Researcher: The nanobody covers a mostly helical face of HPr, a phosphocarrier protein from Eubacteriales, where hydrophobic side chains lie among charged ones.

The target sequence is MIEIQVKINSTEEALRIVKEADKLDNDVDFMNGRVMVDAKSVIGVLSSDFSKPCKIVLLAERSDPGVETFIQTIQDNILKMEDTKR

The starting nanobody is DVQLVESGGGLVQAGGSLRVSCAASGRTSSDYLQGWFRQAPGKEREFVAAINWRDGSIYYADSVKGRFTISRDSAKNTVYLQMNSLKPEDTAVYYCAAINLGRGPGGYHLDISLYWGQGTQVTVSS

Here is the predicted structure of the unmutated complex.
Amino acid sequence: MIEIQVKINSTEEALRIVKEADKLDNDVDFMNGRVMVDAKSVIGVLSSDFSKPCKIVLLAERSDPGVETFIQTIQDNILKMEDTKR
Amino acid sequence: DVQLVESGGGLVQAGGSLRVSCAASGRTSSDYLQGWFRQAPGKEREFVAAINWRDGSIYYADSVKGRFTISRDSAKNTVYLQMNSLKPEDTAVYYCAAINLGRGPGGYHLDISLYWGQGTQVTVSS
Repeated sequence: MIEIQVKINSTEEALRIVKEADKLDNDVDFMNGRVMVDAKSVIGVLSSDFSKPCKIVLLAERSDPGVETFIQTIQDNILKMEDTKR
Repeated sequence: DVQLVESGGGLVQAGGSLRVSCAASGRTSSDYLQGWFRQAPGKEREFVAAINWRDGSIYYADSVKGRFTISRDSAKNTVYLQMNSLKPEDTAVYYCAAINLGRGPGGYHLDISLYWGQGTQVTVSS
């Protein structure tokens, strides 16, 4: 499980994250405060309040297909990342 | 391409009501969202309300639930936002948005296209 704290500064950045998450076969969740939604859901992510803490919960191993590319693509939005094996 | 034409902005006293509309034209996917974002001075553009044209699902930001109503007229391809019980903090430029949720060639990638209207000013005086 990979947890990524992110800062989202625009609607366009949020949509890029959704688009890139959609490319993964893994489950990807988006946490906004205490609310968790599917990170592959455009409306789920866009209806969030980006002034609150945002976290991506990627149910994956770093070696899973596409995961490194996902992380690299959103790199400029990353505040902190933790890899927790489960 | 999608073009969005907004109307209905203006000045209103706190507690008042205002209705804005957004007519869409051009090519859309079979699955798309149309709705409203707003941007107050010095703040990021934030979600207000949207409707999914495919299934009619309606979404609101928490800050406007119970006060704002989004609706549509399918014959005119138009979305309306009825804003009631307006507060000074609702003062912003309101942007219509359309989001096409198509797939690219071969259906492999989610192809998200975002279109903005020109914005209409809503000012709520105390």

Modeller: Numbering is sequential along each chain, not by an antibody scheme. All structures and binding effects here are computed, and only experiments could confirm them.

Researcher: Characterise the predicted outcome of R103→N with L114→R in the nanobody's CDR3. R103 forms a salt bridge with target D22, and L114 packs against target E12 and L15.

Modeller: Greatly impaired binding is predicted. No reliable pose emerges. Asparagine lacks the charge for the bridge, and arginine puts charge at a hydrophobic contact, so either could be responsible.

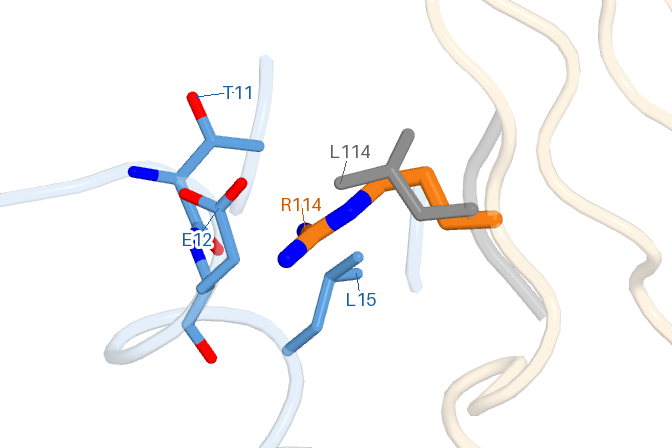
L114→R, overlaid on the earlier pose near target T11, E12 and L15, with the old side chain gray, the new orange and target residues blue. Only one of the repeated predictions is pictured each time, with dashes for its possible hydrogen bonds; the description keeps to bonds found in a majority of the models.

Researcher: L110 in CDR3 rests against target D22. Does the L110→V, L114→V variant hold on more tightly in the model?

Modeller: Seemingly not; its predicted grip loosens. V110 has no stable contact, V114 only grazes target L15, and R103 loses its bridge. Valine may be too short at these positions.

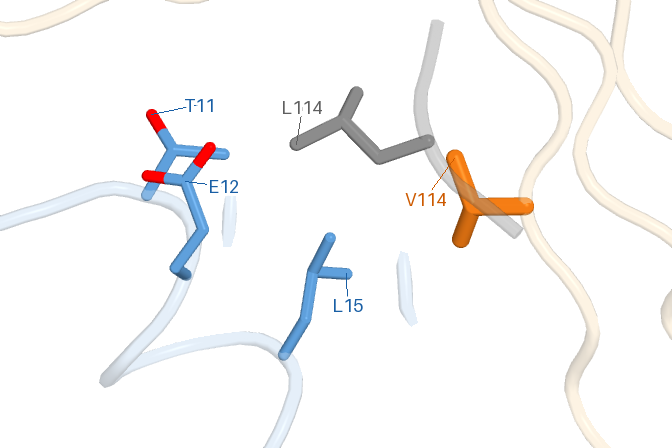
L114→V beside target T11, E12 and L15.

Researcher: Identify the expected impact of L101→W and I112→L. In CDR3, L101 contacts target V42, and I112 contacts target L15 and K19.

Modeller: Predicted binding strength decreases. W101 finds no lasting contact, and L112 keeps only target L15. Shape probably matters here as well as hydrophobicity.

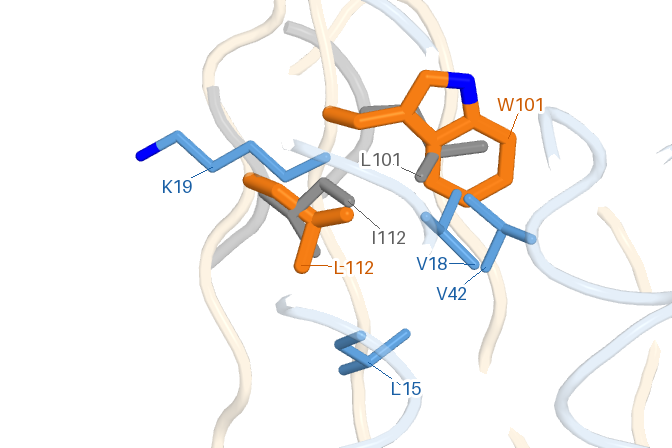
I112→L and L101→W near target L15, V18, K19 and V42.

Researcher: L33 in CDR1 covers target V42 and I43, while I99 in CDR3 brushes target V42 and L46. Would L33→I, I99→L and I112→Y bind weaker than the best design so far, or stronger?

Modeller: Weaker, the prediction suggests. Y112 keeps isoleucine's partners and L99 meets target L15, but I33 retains only target I43, which framework F47 loses. Coverage of that hydrophobic patch may suffer.

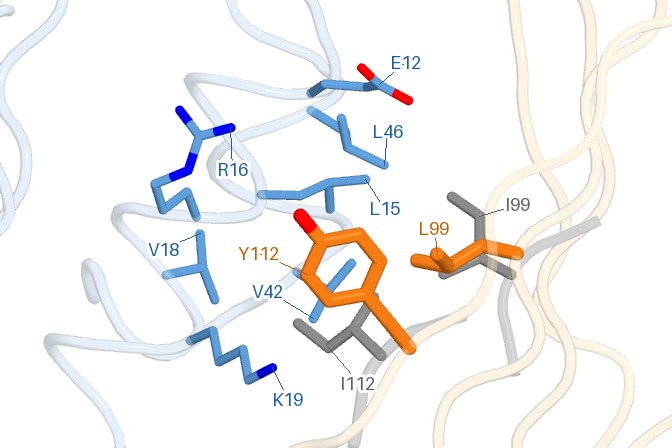
I112→Y and I99→L near target L15, K19, V42 and L46.

Researcher: What is predicted for I99→W with L110→V, replacing the light contact with target V42 and L46 and the packing against target D22?

Modeller: Severely impaired binding, with no dependable pose. L110→V already appeared in a milder setback, so crowding by tryptophan plausibly adds to the damage.

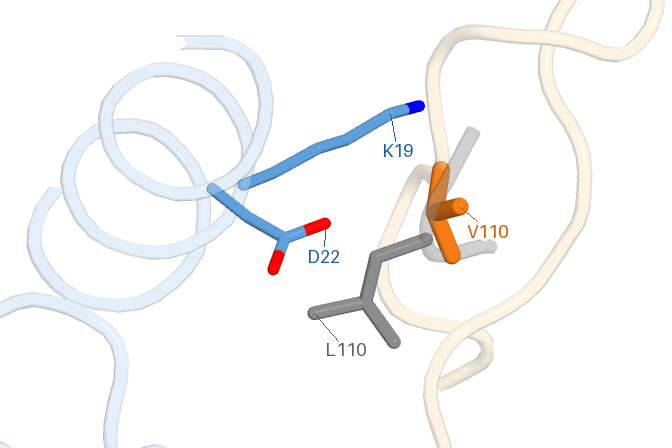
L110→V, overlaid on the earlier pose near target K19 and D22.

Researcher: Do L33→Q, R103→E and L114→I tighten the modelled grip? The old residues meet target V42 and I43, D22, and E12 and L15, respectively.

Modeller: Seemingly not; it loosens sharply, and the pose is uncertain. Glutamate would repel target D22, and glutamine brings polarity to a hydrophobic patch, though their effects cannot be separated.

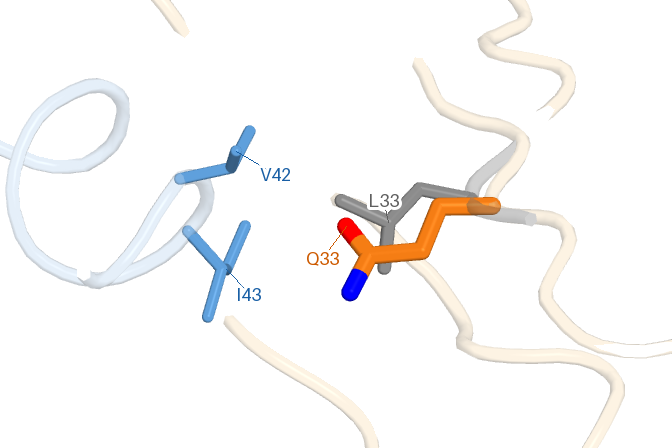
L33→Q, overlaid on the earlier pose near target V42 and I43.

Researcher: Y59 in CDR2 lies against target I43. What is the impact of Y59→V with L33→K, L101→F and I112→W, whose old side chains cover target V42, I43, L15 and K19?

Modeller: Predicted binding strength falls steeply, leaving no trustworthy pose. Adding charge, shortening one side chain and enlarging others probably disrupts the hydrophobic fit.

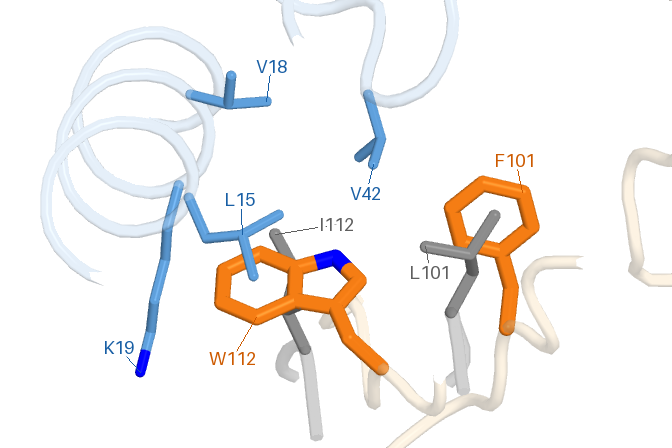
I112→W and L101→F near target L15, V18, K19 and V42.

Researcher: Neither Q34 in CDR1 nor G102 in CDR3 touches the target consistently. Would Q34→M with G102→T bind weaker or stronger?

Modeller: Stronger, by prediction, making this the best design so far. Neither new residue makes a steady contact, so the interface offers no explanation. Methionine might improve the nanobody's internal packing.

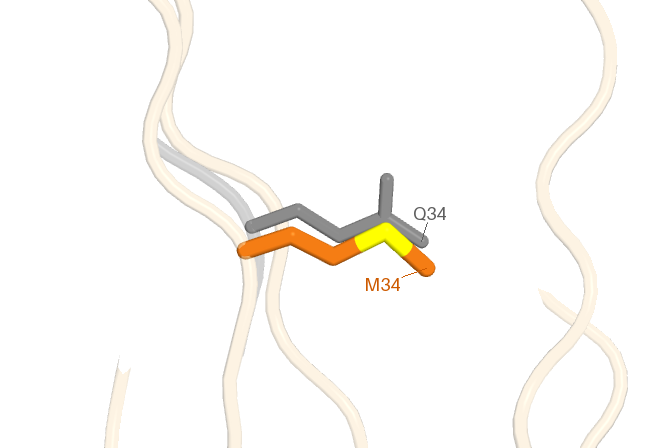
Q34→M, with no target residue close enough to draw.

Researcher: Characterise I58→T in CDR2 with L101→I, T102→G and Y108→K in CDR3. Of the old residues, only L101 has a steady partner, target V42.

Modeller: Improved binding is predicted, and all four mutations carry forward. I101 keeps target V42, K108 grazes target D22, and T58 and G102 have no steady partner. L33 packs against target I43, and I112 gains target V42, suggesting better seating on that patch. Evidently threonine at 102 is dispensable.

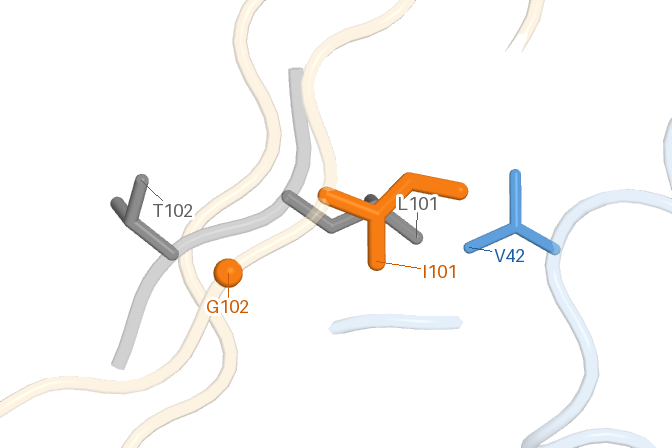
L101→I and T102→G near target V42.

Researcher: A50 in CDR2 skims target I43, R103 and L110 meet target D22, and I112 spans target L15, K19 and V42. Do A50→V, R103→Q, L110→G and I112→M tighten the hold?

Modeller: Seemingly not; the predicted hold slackens. V50 and Q103 lack stable contacts, G110 grazes target K19, and M112 loses target L15. K108 gains a salt bridge to target D25, and both K108 and H109 hydrogen-bond with target D22. These apparently cannot replace the lost bridge and packing.

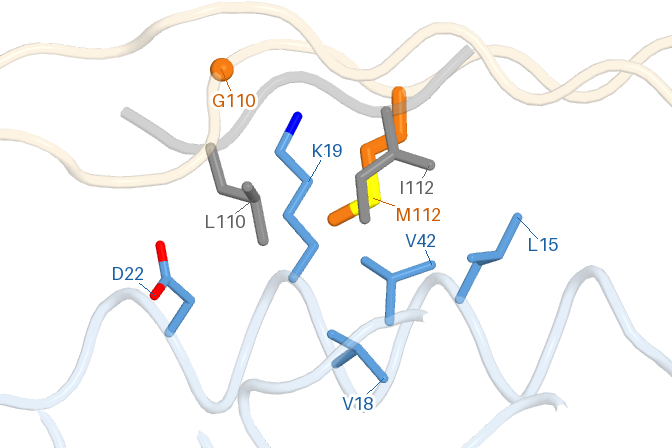
I112→M and L110→G near target L15, K19, D22 and V42.

Researcher: Identify the impact of I99→V, P105→G and K108→G in CDR3. I99 lightly touches target V42 and L46, K108 grazes target D22, and P105 has no steady partner.

Modeller: Predicted binding strength increases, giving a new best design so far. V99 keeps the same light contacts, and neither glycine engages the target. The contacts do not explain the gain, though a more flexible loop might settle more comfortably.

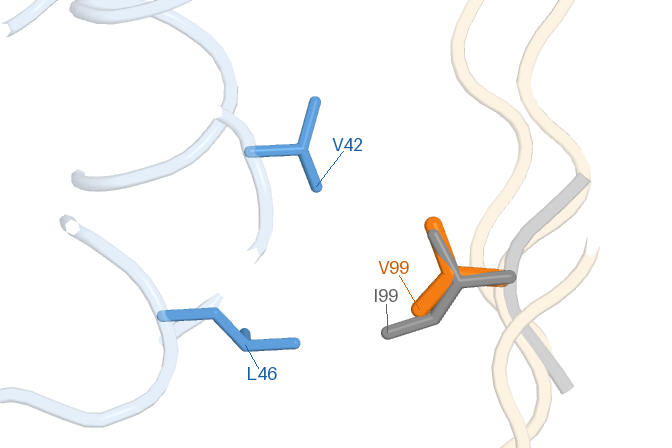
I99→V beside target V42 and L46.

Researcher: L33 now rests on target I43, and L110 on target D22. Would L33→I with L110→T bind weaker or stronger?

Modeller: Most likely weaker, according to the model. Yet I33 reaches target V42 and I43, T110 hydrogen-bonds to target D22, V99 gains target L15, and I112 gains target V18. The added contacts leave the decline unexplained.

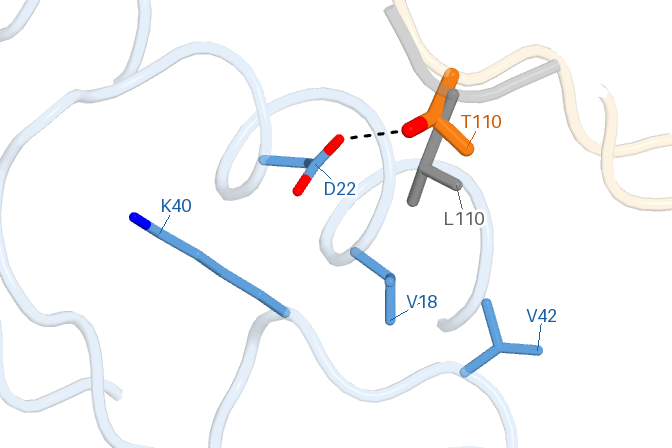
L110→T near target V18, D22, K40 and V42.

Researcher: What outcome is expected from N52→H in CDR2 with I101→L and G108→E? Only I101 has a stable contact, with target V42.

Modeller: Impaired binding is expected. L101 still meets target V42, and the others make no lasting contact, so the cause is unclear. Glutamate near acidic target D22 could be unfavorable.

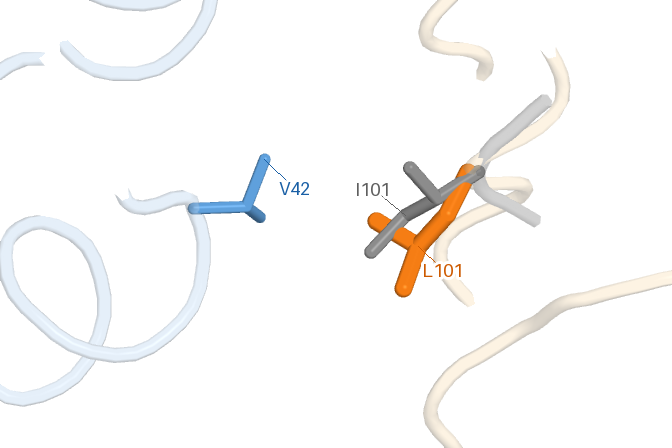
I101→L beside target V42.

Researcher: V99 brushes target V42 and L46, while R103 and L110 engage target D22. Does the V99→I, R103→K, L110→R variant hold on more tightly?

Modeller: Seemingly not; its predicted grip is far looser. I99 packs against target V42. R110 packs, salt-bridges and forms a backbone hydrogen bond with target D22, and also bonds to the backbone of target K40. But K103 loses the original bridge, and although F47 gains target I43, L33 loses it and framework F37 loses target L46. Moving the bridge may unsettle the hydrophobic contacts.

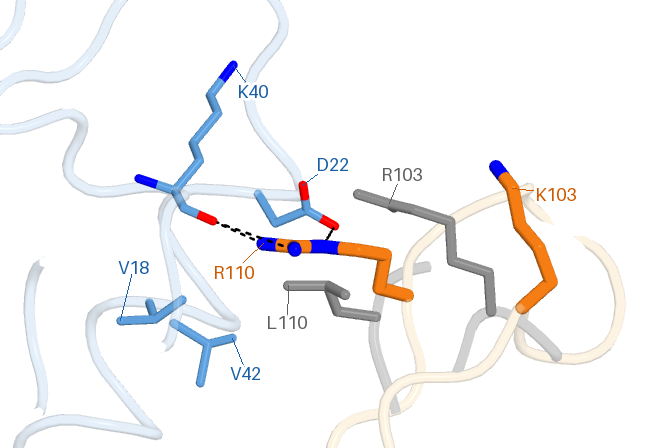
L110→R and R103→K near target V18, D22, K40 and V42.

Researcher: Identify the impact of T58→R, V99→I and I101→L. T58 has no steady partner, V99 skims target V42 and L46, and I101 contacts target V42.

Modeller: Computed binding strength decreases. R58 stays unengaged, I99 additionally brushes target L15, and L101 keeps target V42. F47 gains target I43, but I112 loses target V42. Both returns to leucine at 101 accompany a decline, hinting that isoleucine fits better.

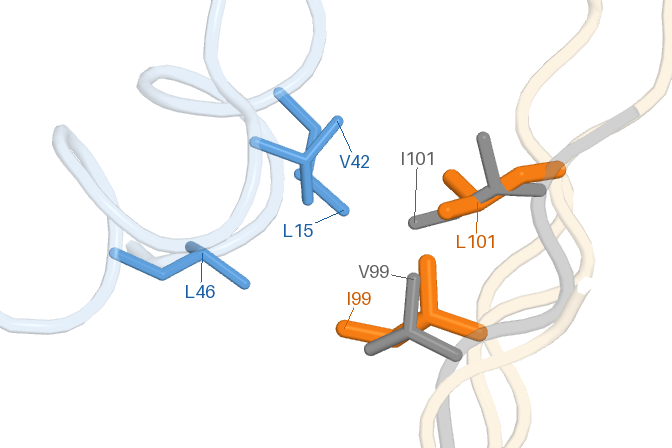
V99→I and I101→L near target L15, V42 and L46.

Researcher: Would V99→I with L110→K bind weaker or stronger? V99 grazes target V42 and L46, and L110 leans on target D22.

Modeller: Weaker is the prediction. I99 packs against target L46, and I112 gains target V18. K110 makes the same contacts with target D22 and K40 as arginine did. Those polar bonds may not repay the cost of shedding water.

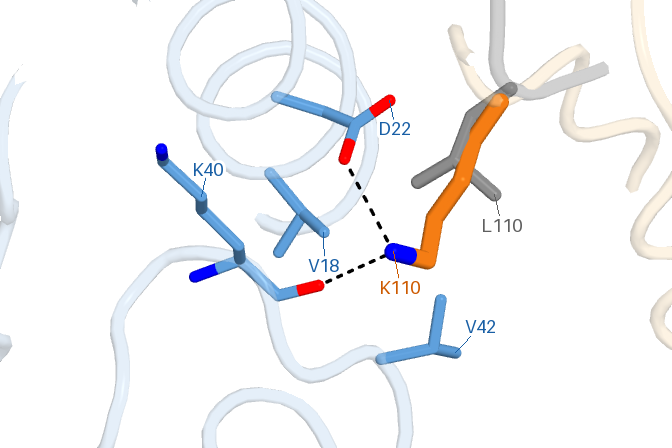
L110→K near target V18, D22, K40 and V42.

Researcher: Characterise H109→L with L110→Y. In CDR3, H109 just reaches target K23, and L110 contacts target D22.

Modeller: Predicted binding is heavily impaired. L109 has no stable contact, while Y110 spreads across target K19, D22 and V42. The ring may displace the loop, or histidine may matter more than its faint contact suggests.

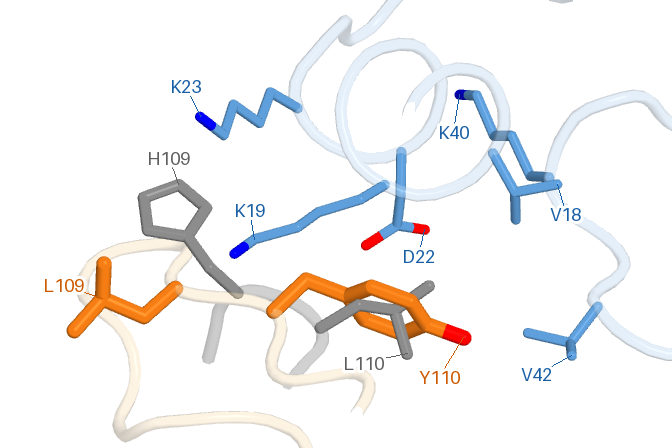
L110→Y and H109→L near target K19, D22, K23 and V42.

Researcher: G106 in CDR3 has no steady partner, and V99 skims target V42 and L46. Do V99→I and G106→S tighten the hold?

Modeller: Seemingly not; the predicted grip stays similar, and neither mutation is kept. I99 packs against target L46, and S106 remains unengaged. Isoleucine looks tolerable at 99, which points to its companion mutations in the earlier declines.

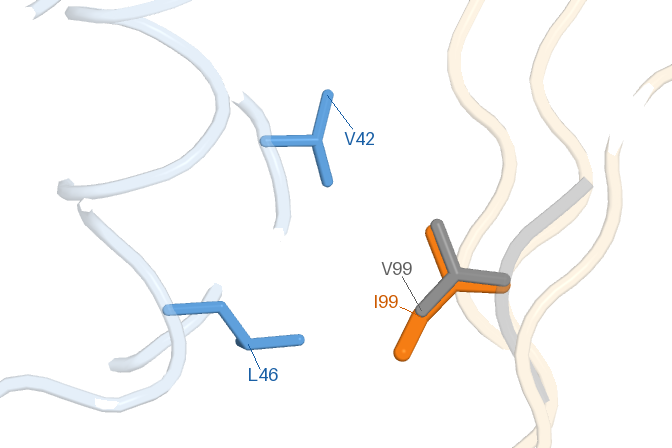
V99→I beside target V42 and L46.

Researcher: Which design is best overall?

Modeller: The one carrying Q34→M, I58→T, I99→V, L101→I, P105→G and Y108→G. It has a confidently modelled interface and is predicted to bind far better than the start.

Its sequence is DVQLVESGGGLVQAGGSLRVSCAASGRTSSDYLMGWFRQAPGKEREFVAAINWRDGSTYYADSVKGRFTISRDSAKNTVYLQMNSLKPEDTAVYYCAAVNIGRGGGGGHLDISLYWGQGTQVTVSS

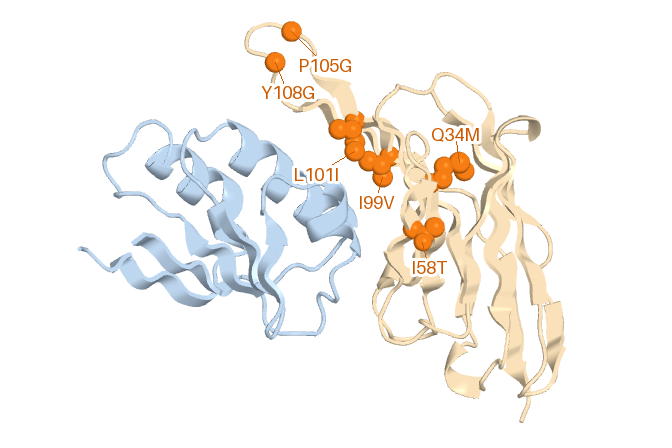
The final complex, with the target pale blue, the nanobody pale orange and side chains that differ from the start as orange spheres.

Researcher: What does this target want from a binder?

Modeller: The predictions favor closely fitted hydrophobic side chains with salt bridges alongside. The nanobody's L33 and Y59 cover target I43, I101 and I112 cover target V42, and I112 and L114 cover target L15. In the framework, F37 meets target T11 and L46, F47 meets target S47, and W116 packs against target T11 and hydrogen-bonds to target E12. D62 pairs with target K52, while target D22 appears best served by arginine at 103 and leucine at 110.

They also favor valine or isoleucine at 99, and the best design has methionine at 34 and glycines at 105 and 108, all without steady target contact. They disfavor large aromatics at 99, 101, 110 and 112, polar or charged residues at 33 and 114, and trading L110 for extra polar bonds. Every variant combines mutations, so these individual preferences remain inferences.